# Fitting a nanobody to a Gimesia protein

A tyrosine sits on one strand of the target's binding site, offering a broad aromatic ring among hydrophobic, polar and charged neighbors. The target is a carboxypeptidase regulatory-like domain-containing protein from Gimesia, and the binder is a nanobody. All structures and changes in binding here come from computation, not experiment.

Target sequence: MIRSGLFIGLLSLVLSGCGTQLGDEPSRRVVQGTVIYEEAPITDGLIRFTPLGEQGGPASSAYIKNGTFIIDHKGGVPLGKHRVQVEAYRPVDKKVEDSPMDDGPSTEQYLPDEWNSASTLEIQIEAGQEPHKHEFNLKK

Starting nanobody: QVQLQESGGGLVQPGGSLRLSCAASGTSASYHPMGWYRQAPGKERELVASIFRSIVLDYAESVEGRFTISRDNVKNTLYLQMNSLKPEDTAMYYCRDLYTDSWGQGTQVTVSS

Modelled complex:
Amino acid sequence: MIRSGLFIGLLSLVLSGCGTQLGDEPSRRVVQGTVIYEEAPITDGLIRFTPLGEQGGPASSAYIKNGTFIIDHKGGVPLGKHRVQVEAYRPVDKKVEDSPMDDGPSTEQYLPDEWNSASTLEIQIEAGQEPHKHEFNLKK
Amino acid sequence: QVQLQESGGGLVQPGGSLRLSCAASGTSASYHPMGWYRQAPGKERELVASIFRSIVLDYAESVEGRFTISRDNVKNTLYLQMNSLKPEDTAMYYCRDLYTDSWGQGTQVTVSS
Repeated sequence: MIRSGLFIGLLSLVLSGCGTQLGDEPSRRVVQGTVIYEEAPITDGLIRFTPLGEQGGPASSAYIKNGTFIIDHKGGVPLGKHRVQVEAYRPVDKKVEDSPMDDGPSTEQYLPDEWNSASTLEIQIEAGQEPHKHEFNLKK
Repeated sequence: QVQLQESGGGLVQPGGSLRLSCAASGTSASYHPMGWYRQAPGKERELVASIFRSIVLDYAESVEGRFTISRDNVKNTLYLQMNSLKPEDTAMYYCRDLYTDSWGQGTQVTVSS
């Protein structure tokens, strides 16, 4: 005896769409590398990647230690084009007389503005399983 | 060497606030990059927030807008202000000096009704 309930057999309508949007976070990639200024490693610095694309995303920053850095938390830096800014610091051999509030060690930022406030340095971060490796060679 | 001591953890209701402190010994630590990390039961330790000098480097997405990292260079103390706390914020919270790779012992934060 055949039943009239044949409409139920096609309930498995799957919408074949591009992209499963499980999260709001952009895709990311681990970034690591070196930073050299005038042929010397930056011992103590900061590197910042700021997204330039329409998709945007948060900036990513890392401390530069002895010329190296890595950004690997949350899967790394968002994919796409980024503006790159670098700051570097060194001790200042300067005596501040009659200043009771300046008891700590002094440092100065010593990179030219074209590597930080006026930077036009860019990098493209593309999808991949391996860390994105880059060598930043900065000049006066 | 840098020595780190966390405090300010405890039991709090959802929506409440806590302020964690991390006292660091050593004058040079005042400009080291510093971070707060947390480890929930059964999970890996994760970065919560980090700061270098007076510049915030990062916040975890799950805490952005609710947590604020700051430091007092005179007291050599790192802070984490935690507002709008949720049960998923329950974890052991650790202070880390990212230059020396030194860790504190941790302070427990428990968010439950």

Each variant is built on the template, the best design so far. Substitutions are always in the nanobody, within its binding loops CDR1, CDR2 and CDR3, and numbering runs sequentially along each chain.

## 1. Position 58

Aspartate 58 to serine alters a CDR2 residue resting against the target's His73. The substitution is predicted to be harmless but no improvement, so the template stays. Serine keeps the contact, suggesting that it needs no negative charge.

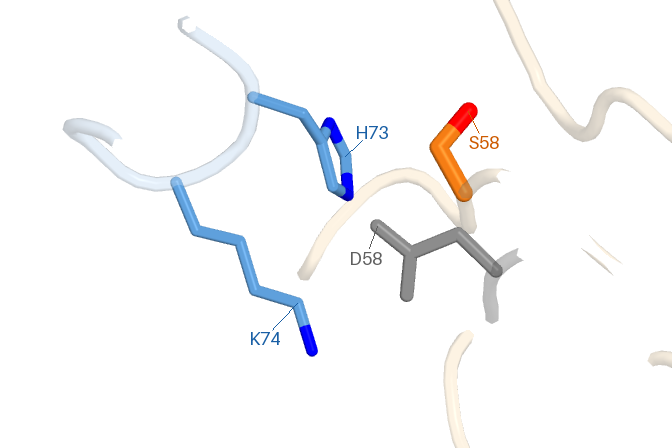
Aspartate 58 (gray) to serine (orange), with the target's His73 and Lys74 in blue. Each close-up shows one of several predicted models, with close polar atoms joined by dashes; a bond that most other predictions lack is treated as absent in the text.

## 2. Positions 31 and 55

Tyrosine 31 to leucine in CDR1 comes with isoleucine 55 to valine in CDR2. On the target, the tyrosine grazes Pro105, and the isoleucine grazes Leu46 and Arg48. The pair is computed to be favorable and enters the template. Leu31 brushes target Pro105 and Thr107, while Val55 settles against Leu46. Either could explain the gain.

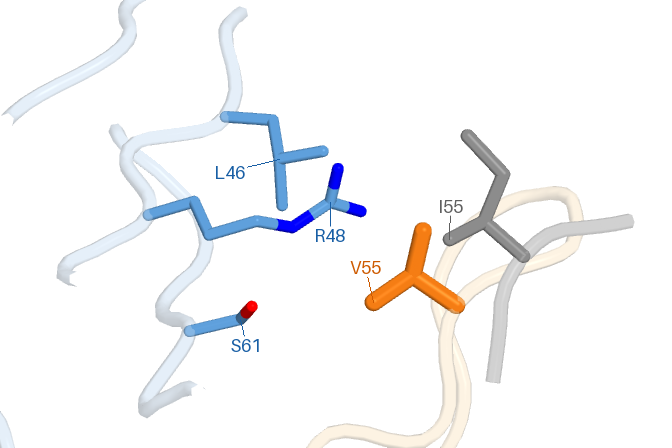
Isoleucine 55 to valine, beside target Leu46, Arg48 and Ser61.

## 3. Position 57

Leucine 57 to valine shortens a CDR2 side chain lying on target Ser61 and Ala62. This is predicted to be very harmful, and leucine stays. No reliable binding arrangement emerges, perhaps because valine cannot reach across to that strand.

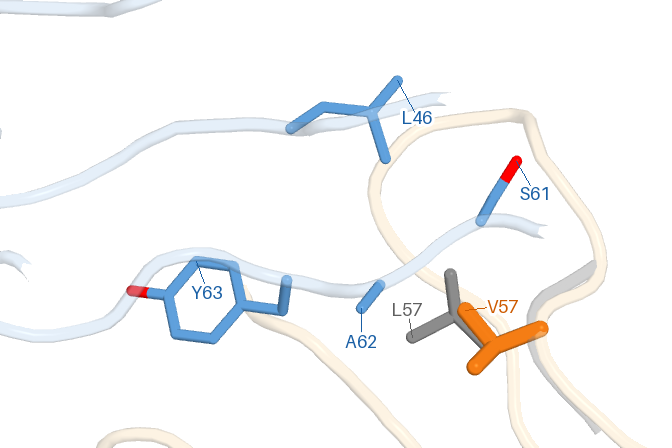
Leucine 57 to valine, overlaid on the template's pose near target Leu46, Ser61, Ala62 and Tyr63.

## 4. Positions 27 and 52

Threonine 27 to valine changes a CDR1 residue skimming target Gly104, while phenylalanine 52 to leucine removes a CDR2 ring nestled against Leu46, Tyr63 and Tyr89. Computed to be unfavorable, both are dropped. The complex cannot be modelled with confidence. Losing the ring is a plausible cause, though the substitutions are not separated.

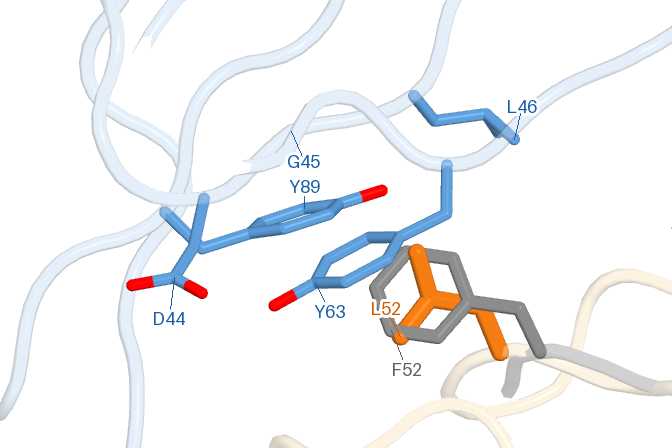
Phenylalanine 52 to leucine, among target Leu46, Tyr63 and Tyr89.

## 5. Position 99

In CDR3, tyrosine 99 to arginine replaces a ring touching target Tyr63 and Lys65. The substitution is predicted to be helpful and is kept. Arg99 still meets Tyr63, makes a backbone hydrogen bond to Lys65 and forms a salt bridge with target Asp44. That pairing of opposite charges probably supplies the gain.

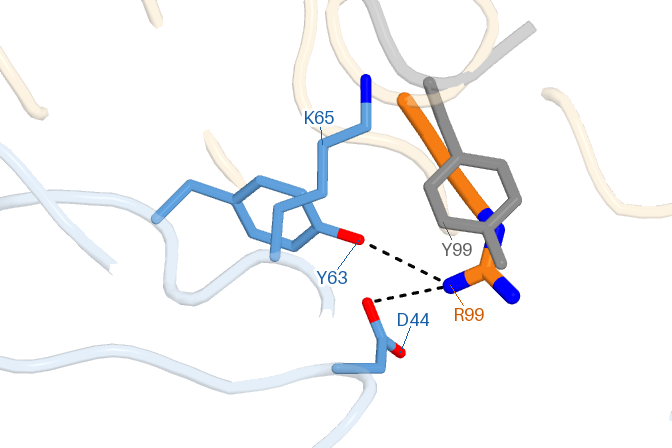
Tyrosine 99 to arginine, with target Asp44, Tyr63 and Lys65.

## 6. Position 31

Leucine 31 to tyrosine restores the original residue where leucine lightly touches target Pro105 and Thr107. The reversal is computed to be neutral, so leucine remains. Tyr31 presses on Pro105, but the nanobody's Arg99 loses its backbone hydrogen bond to target Lys65, and the effects may cancel.

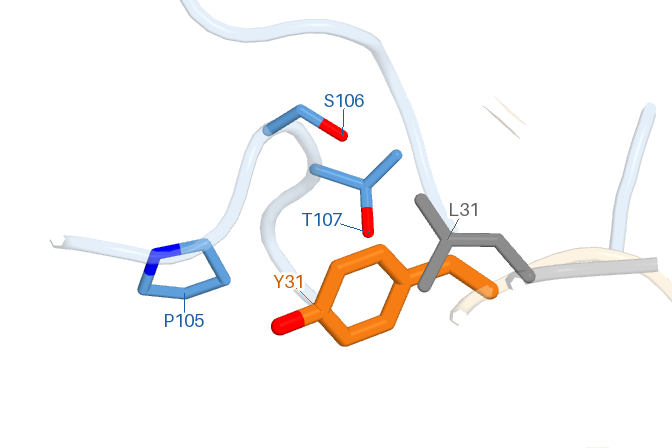
Leucine 31 to tyrosine, beside target Pro105, Ser106 and Thr107.

## 7. Positions 33 and 98

Proline 33 to arginine in CDR1 accompanies leucine 98 to alanine in CDR3. The proline sits on target Tyr63, and the leucine has a backbone hydrogen bond to Lys65. Together they are predicted to be strongly harmful and are discarded.

Arg33 still touches Tyr63, but Ala98 has no stable contact and the nanobody shifts. Its Tyr59 trades a backbone hydrogen bond to target Lys74 for one to His73, and its Arg99 loses the bond to Lys65. Arginine's bulk or alanine's smallness could unsettle the loops.

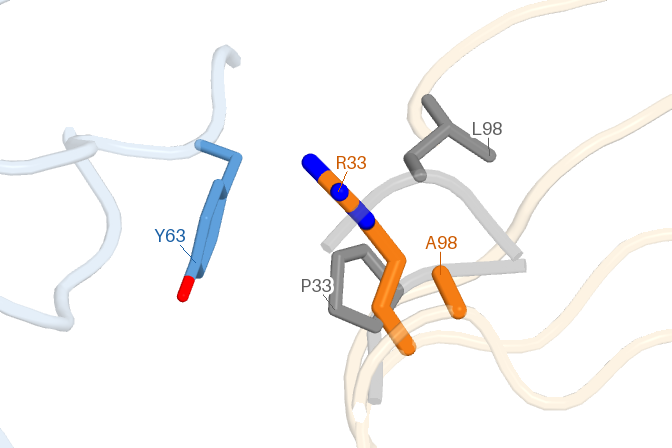
Proline 33 to arginine and leucine 98 to alanine, with target Tyr63.

## 8. Position 28

Serine 28 to glycine removes a CDR1 side chain at the edge of target Pro105. Predicted binding is essentially unchanged, and serine stays. Gly28 makes no lasting contact, so the original touch probably matters little.

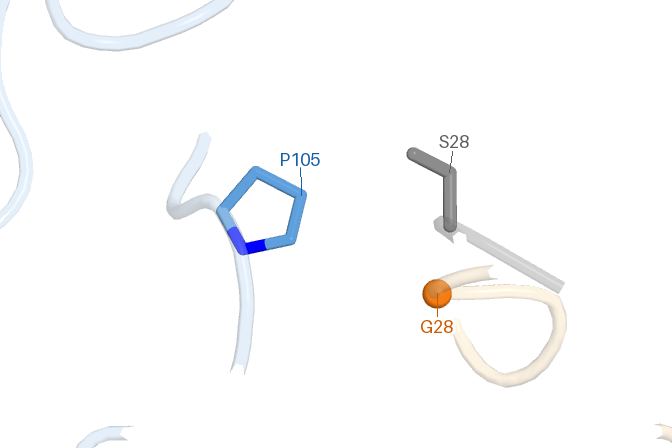
Serine 28 to glycine, near target Pro105.

## 9. Position 53

Arginine 53 to tyrosine changes a CDR2 residue that leans on target Tyr89 and hydrogen bonds to Thr107. It is computed to be unfavorable and is not kept. Tyr53 retains a hydrogen bond to Thr107 but loses Tyr89, possibly because a rigid ring cannot serve both as flexible arginine does.

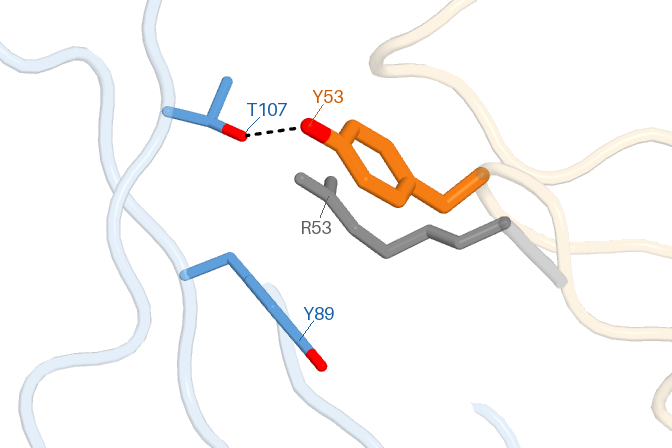
Arginine 53 to tyrosine, with target Tyr89 and Thr107.

## 10. Position 58

Aspartate 58 to valine revisits the contact with target His73. Predicted to be helpful, it joins the template. Val58 keeps that contact, although the nanobody's Tyr59 loses its backbone hydrogen bond to target Lys74. Since serine brings no gain, a compact hydrophobic surface against the histidine likely matters more than removing the charge.

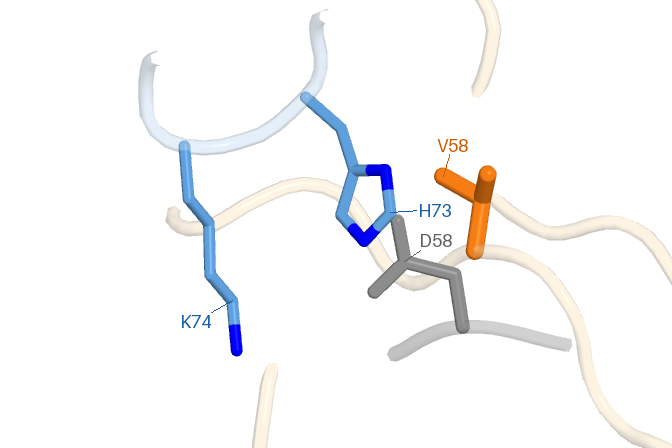
Aspartate 58 to valine, beside target His73 and Lys74.

## 11. Positions 53 and 57

This variant combines arginine 53 to phenylalanine with leucine 57 to arginine. On the target, the old arginine engages Tyr89 and Thr107, and the leucine covers Ser61, Ala62 and Tyr63. The result is computed to be highly unfavorable, leaving the template unchanged. No dependable pose appears. Phenylalanine's side chain cannot hydrogen bond, and a charge at 57 may be costly to bury.

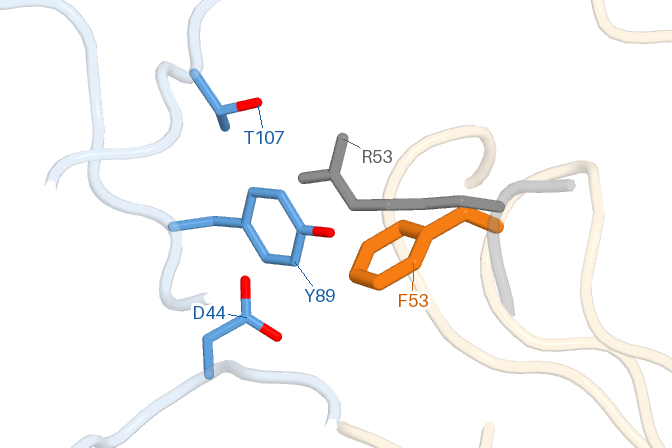
Arginine 53 to phenylalanine, overlaid on the template's pose near target Asp44, Tyr89 and Thr107.

## 12. Positions 33 and 53

Proline 33 to isoleucine alters a contact with target Tyr63, and arginine 53 to leucine alters those with Tyr89 and Thr107. The pair is predicted to be harmful and is set aside. Both tyrosines remain in contact, but the hydrogen bond to Thr107 disappears and the nanobody moves. Hydrophobic contact alone may be insufficient here.

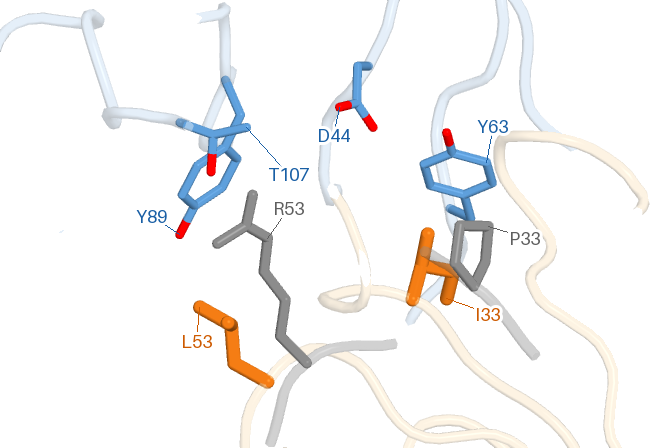
Arginine 53 to leucine and proline 33 to isoleucine, with target Tyr63, Tyr89 and Thr107.

## 13. Positions 31 and 59

Leucine 31 to asparagine comes with tyrosine 59 to aspartate in CDR2. In this template, the leucine rests on target Pro105 and Thr107, while the tyrosine grazes His73 and Lys74. The variant is computed to be unfavorable, so neither is kept. Asn31 only brushes Pro105, and Asp59 only Lys74. Lost hydrophobic surface at either position could be responsible.

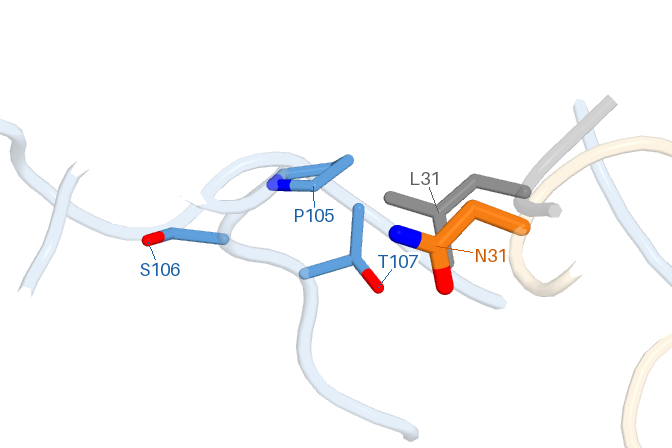
Leucine 31 to asparagine, near target Pro105, Ser106 and Thr107.

## 14. Position 52

Phenylalanine 52 to methionine replaces the ring lying against target Gly45, Leu46, Tyr63 and Tyr89. This is predicted to be harmful, and phenylalanine stays. Met52 keeps the other contacts but loses Leu46, suggesting that a flat ring fills this space better than a slender chain.

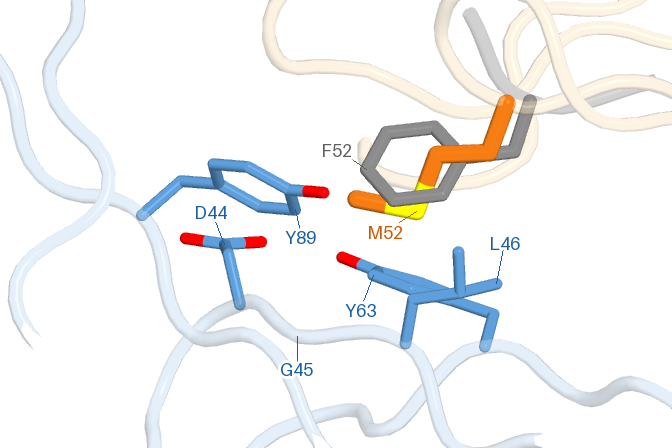
Phenylalanine 52 to methionine, among target Gly45, Leu46, Tyr63 and Tyr89.

## 15. Positions 31 and 58

Leucine 31 to tyrosine changes the contact with target Pro105 and Thr107, and valine 58 to tyrosine changes that with His73. Computed to be unfavorable, the pair is dropped. Tyr31 keeps only Thr107, while Tyr58 still meets His73. Tyrosine at 31 is neutral in variant 6, hinting that bulk at 58 is the problem, though the templates differ.

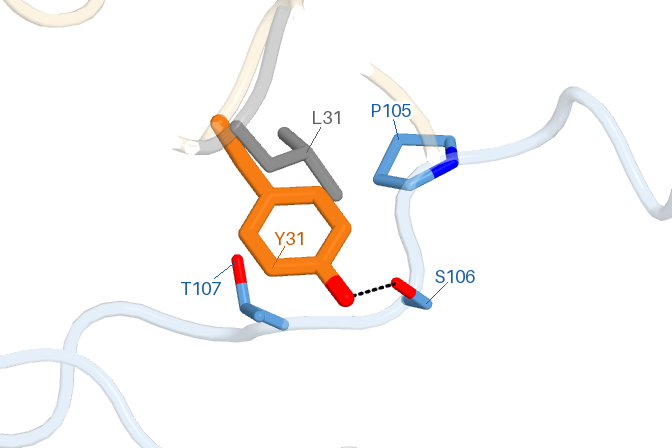
Leucine 31 to tyrosine, with target Pro105, Ser106 and Thr107.

## 16. Positions 55 and 59

Valine 55 to isoleucine is paired with tyrosine 59 to leucine. The valine skims target Leu46, Arg48 and Ser61, and the tyrosine skims His73 and Lys74. The combination is predicted to be helpful and becomes the template. The new residues make the same faint contacts, which leaves the gain unexplained.

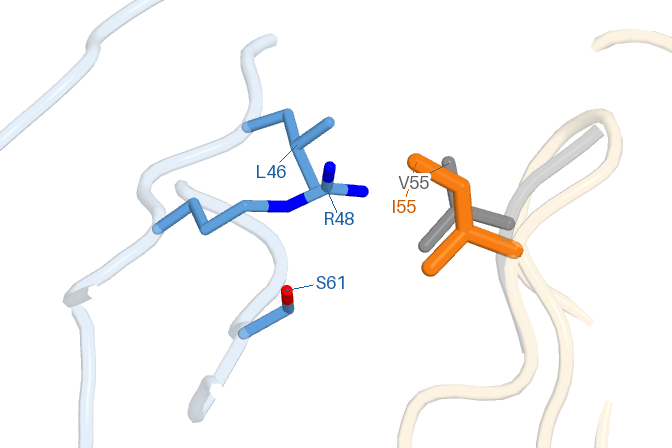
Valine 55 to isoleucine, beside target Leu46, Arg48 and Ser61.

## 17. Positions 52 and 99

Phenylalanine 52 to lysine replaces the ring against target Leu46, Tyr63 and Tyr89, while arginine 99 to phenylalanine replaces the partner of Asp44. The variant is computed to be severely unfavorable and is discarded. No convincing complex emerges, plausibly because a charge enters a hydrophobic patch just as a salt bridge is removed.

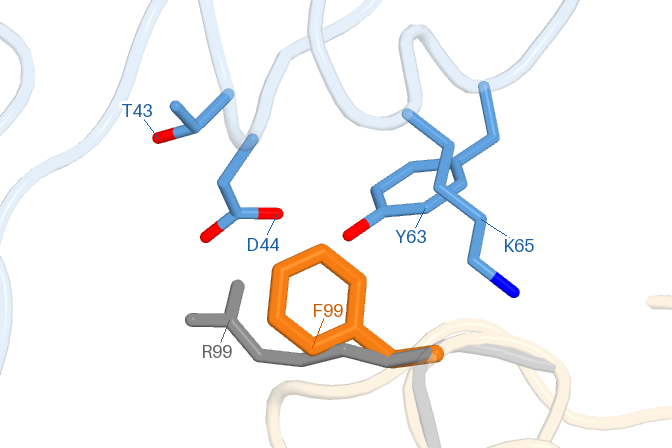
Arginine 99 to phenylalanine, overlaid on the template's pose near target Asp44, Tyr63 and Lys65.

## What the target wants

The best design is variant 16, predicted to bind far better than the start, with a confidently modelled interface. It carries Leu31, Val58, Leu59 and Arg99, and position 55 is back to isoleucine.

Final nanobody: QVQLQESGGGLVQPGGSLRLSCAASGTSASLHPMGWYRQAPGKERELVASIFRSIVLVLAESVEGRFTISRDNVKNTLYLQMNSLKPEDTAMYYCRDLRTDSWGQGTQVTVSS

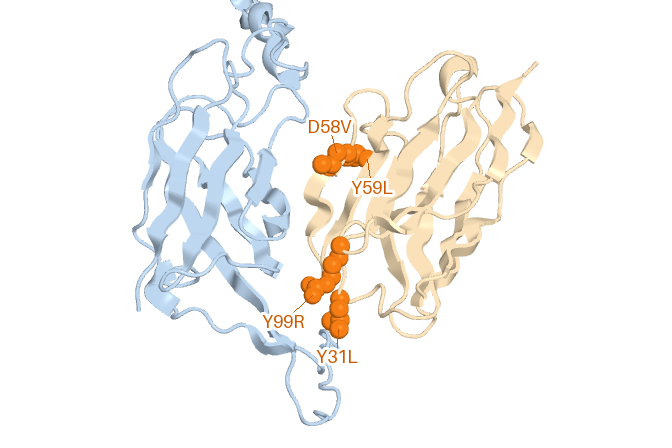
The final complex, with the target pale blue, the nanobody pale orange and side chains that differ from the start as orange spheres.

The predictions favor a hydrophobic center: the nanobody's aromatic Phe52 against target Leu46, Tyr63 and Tyr89, and its Leu57 reaching Ser61 and Ala62. Its Arg53 supplies a long side chain that both lies on Tyr89 and hydrogen bonds to Thr107. Pro33, on target Tyr63, also seems worth keeping, though it is only changed in pairs.

Around that center, they favor a compact hydrophobic residue at 58 against target His73, and arginine at 99 opposite Asp44. In the final model, the nanobody's Glu64 and Asp101 also form salt bridges with target Lys74 and Lys65, respectively, and its Leu98 has a backbone hydrogen bond to Lys65. The predictions argue against shortening 57, removing the ring at 52, or giving up either of the contacts at 53.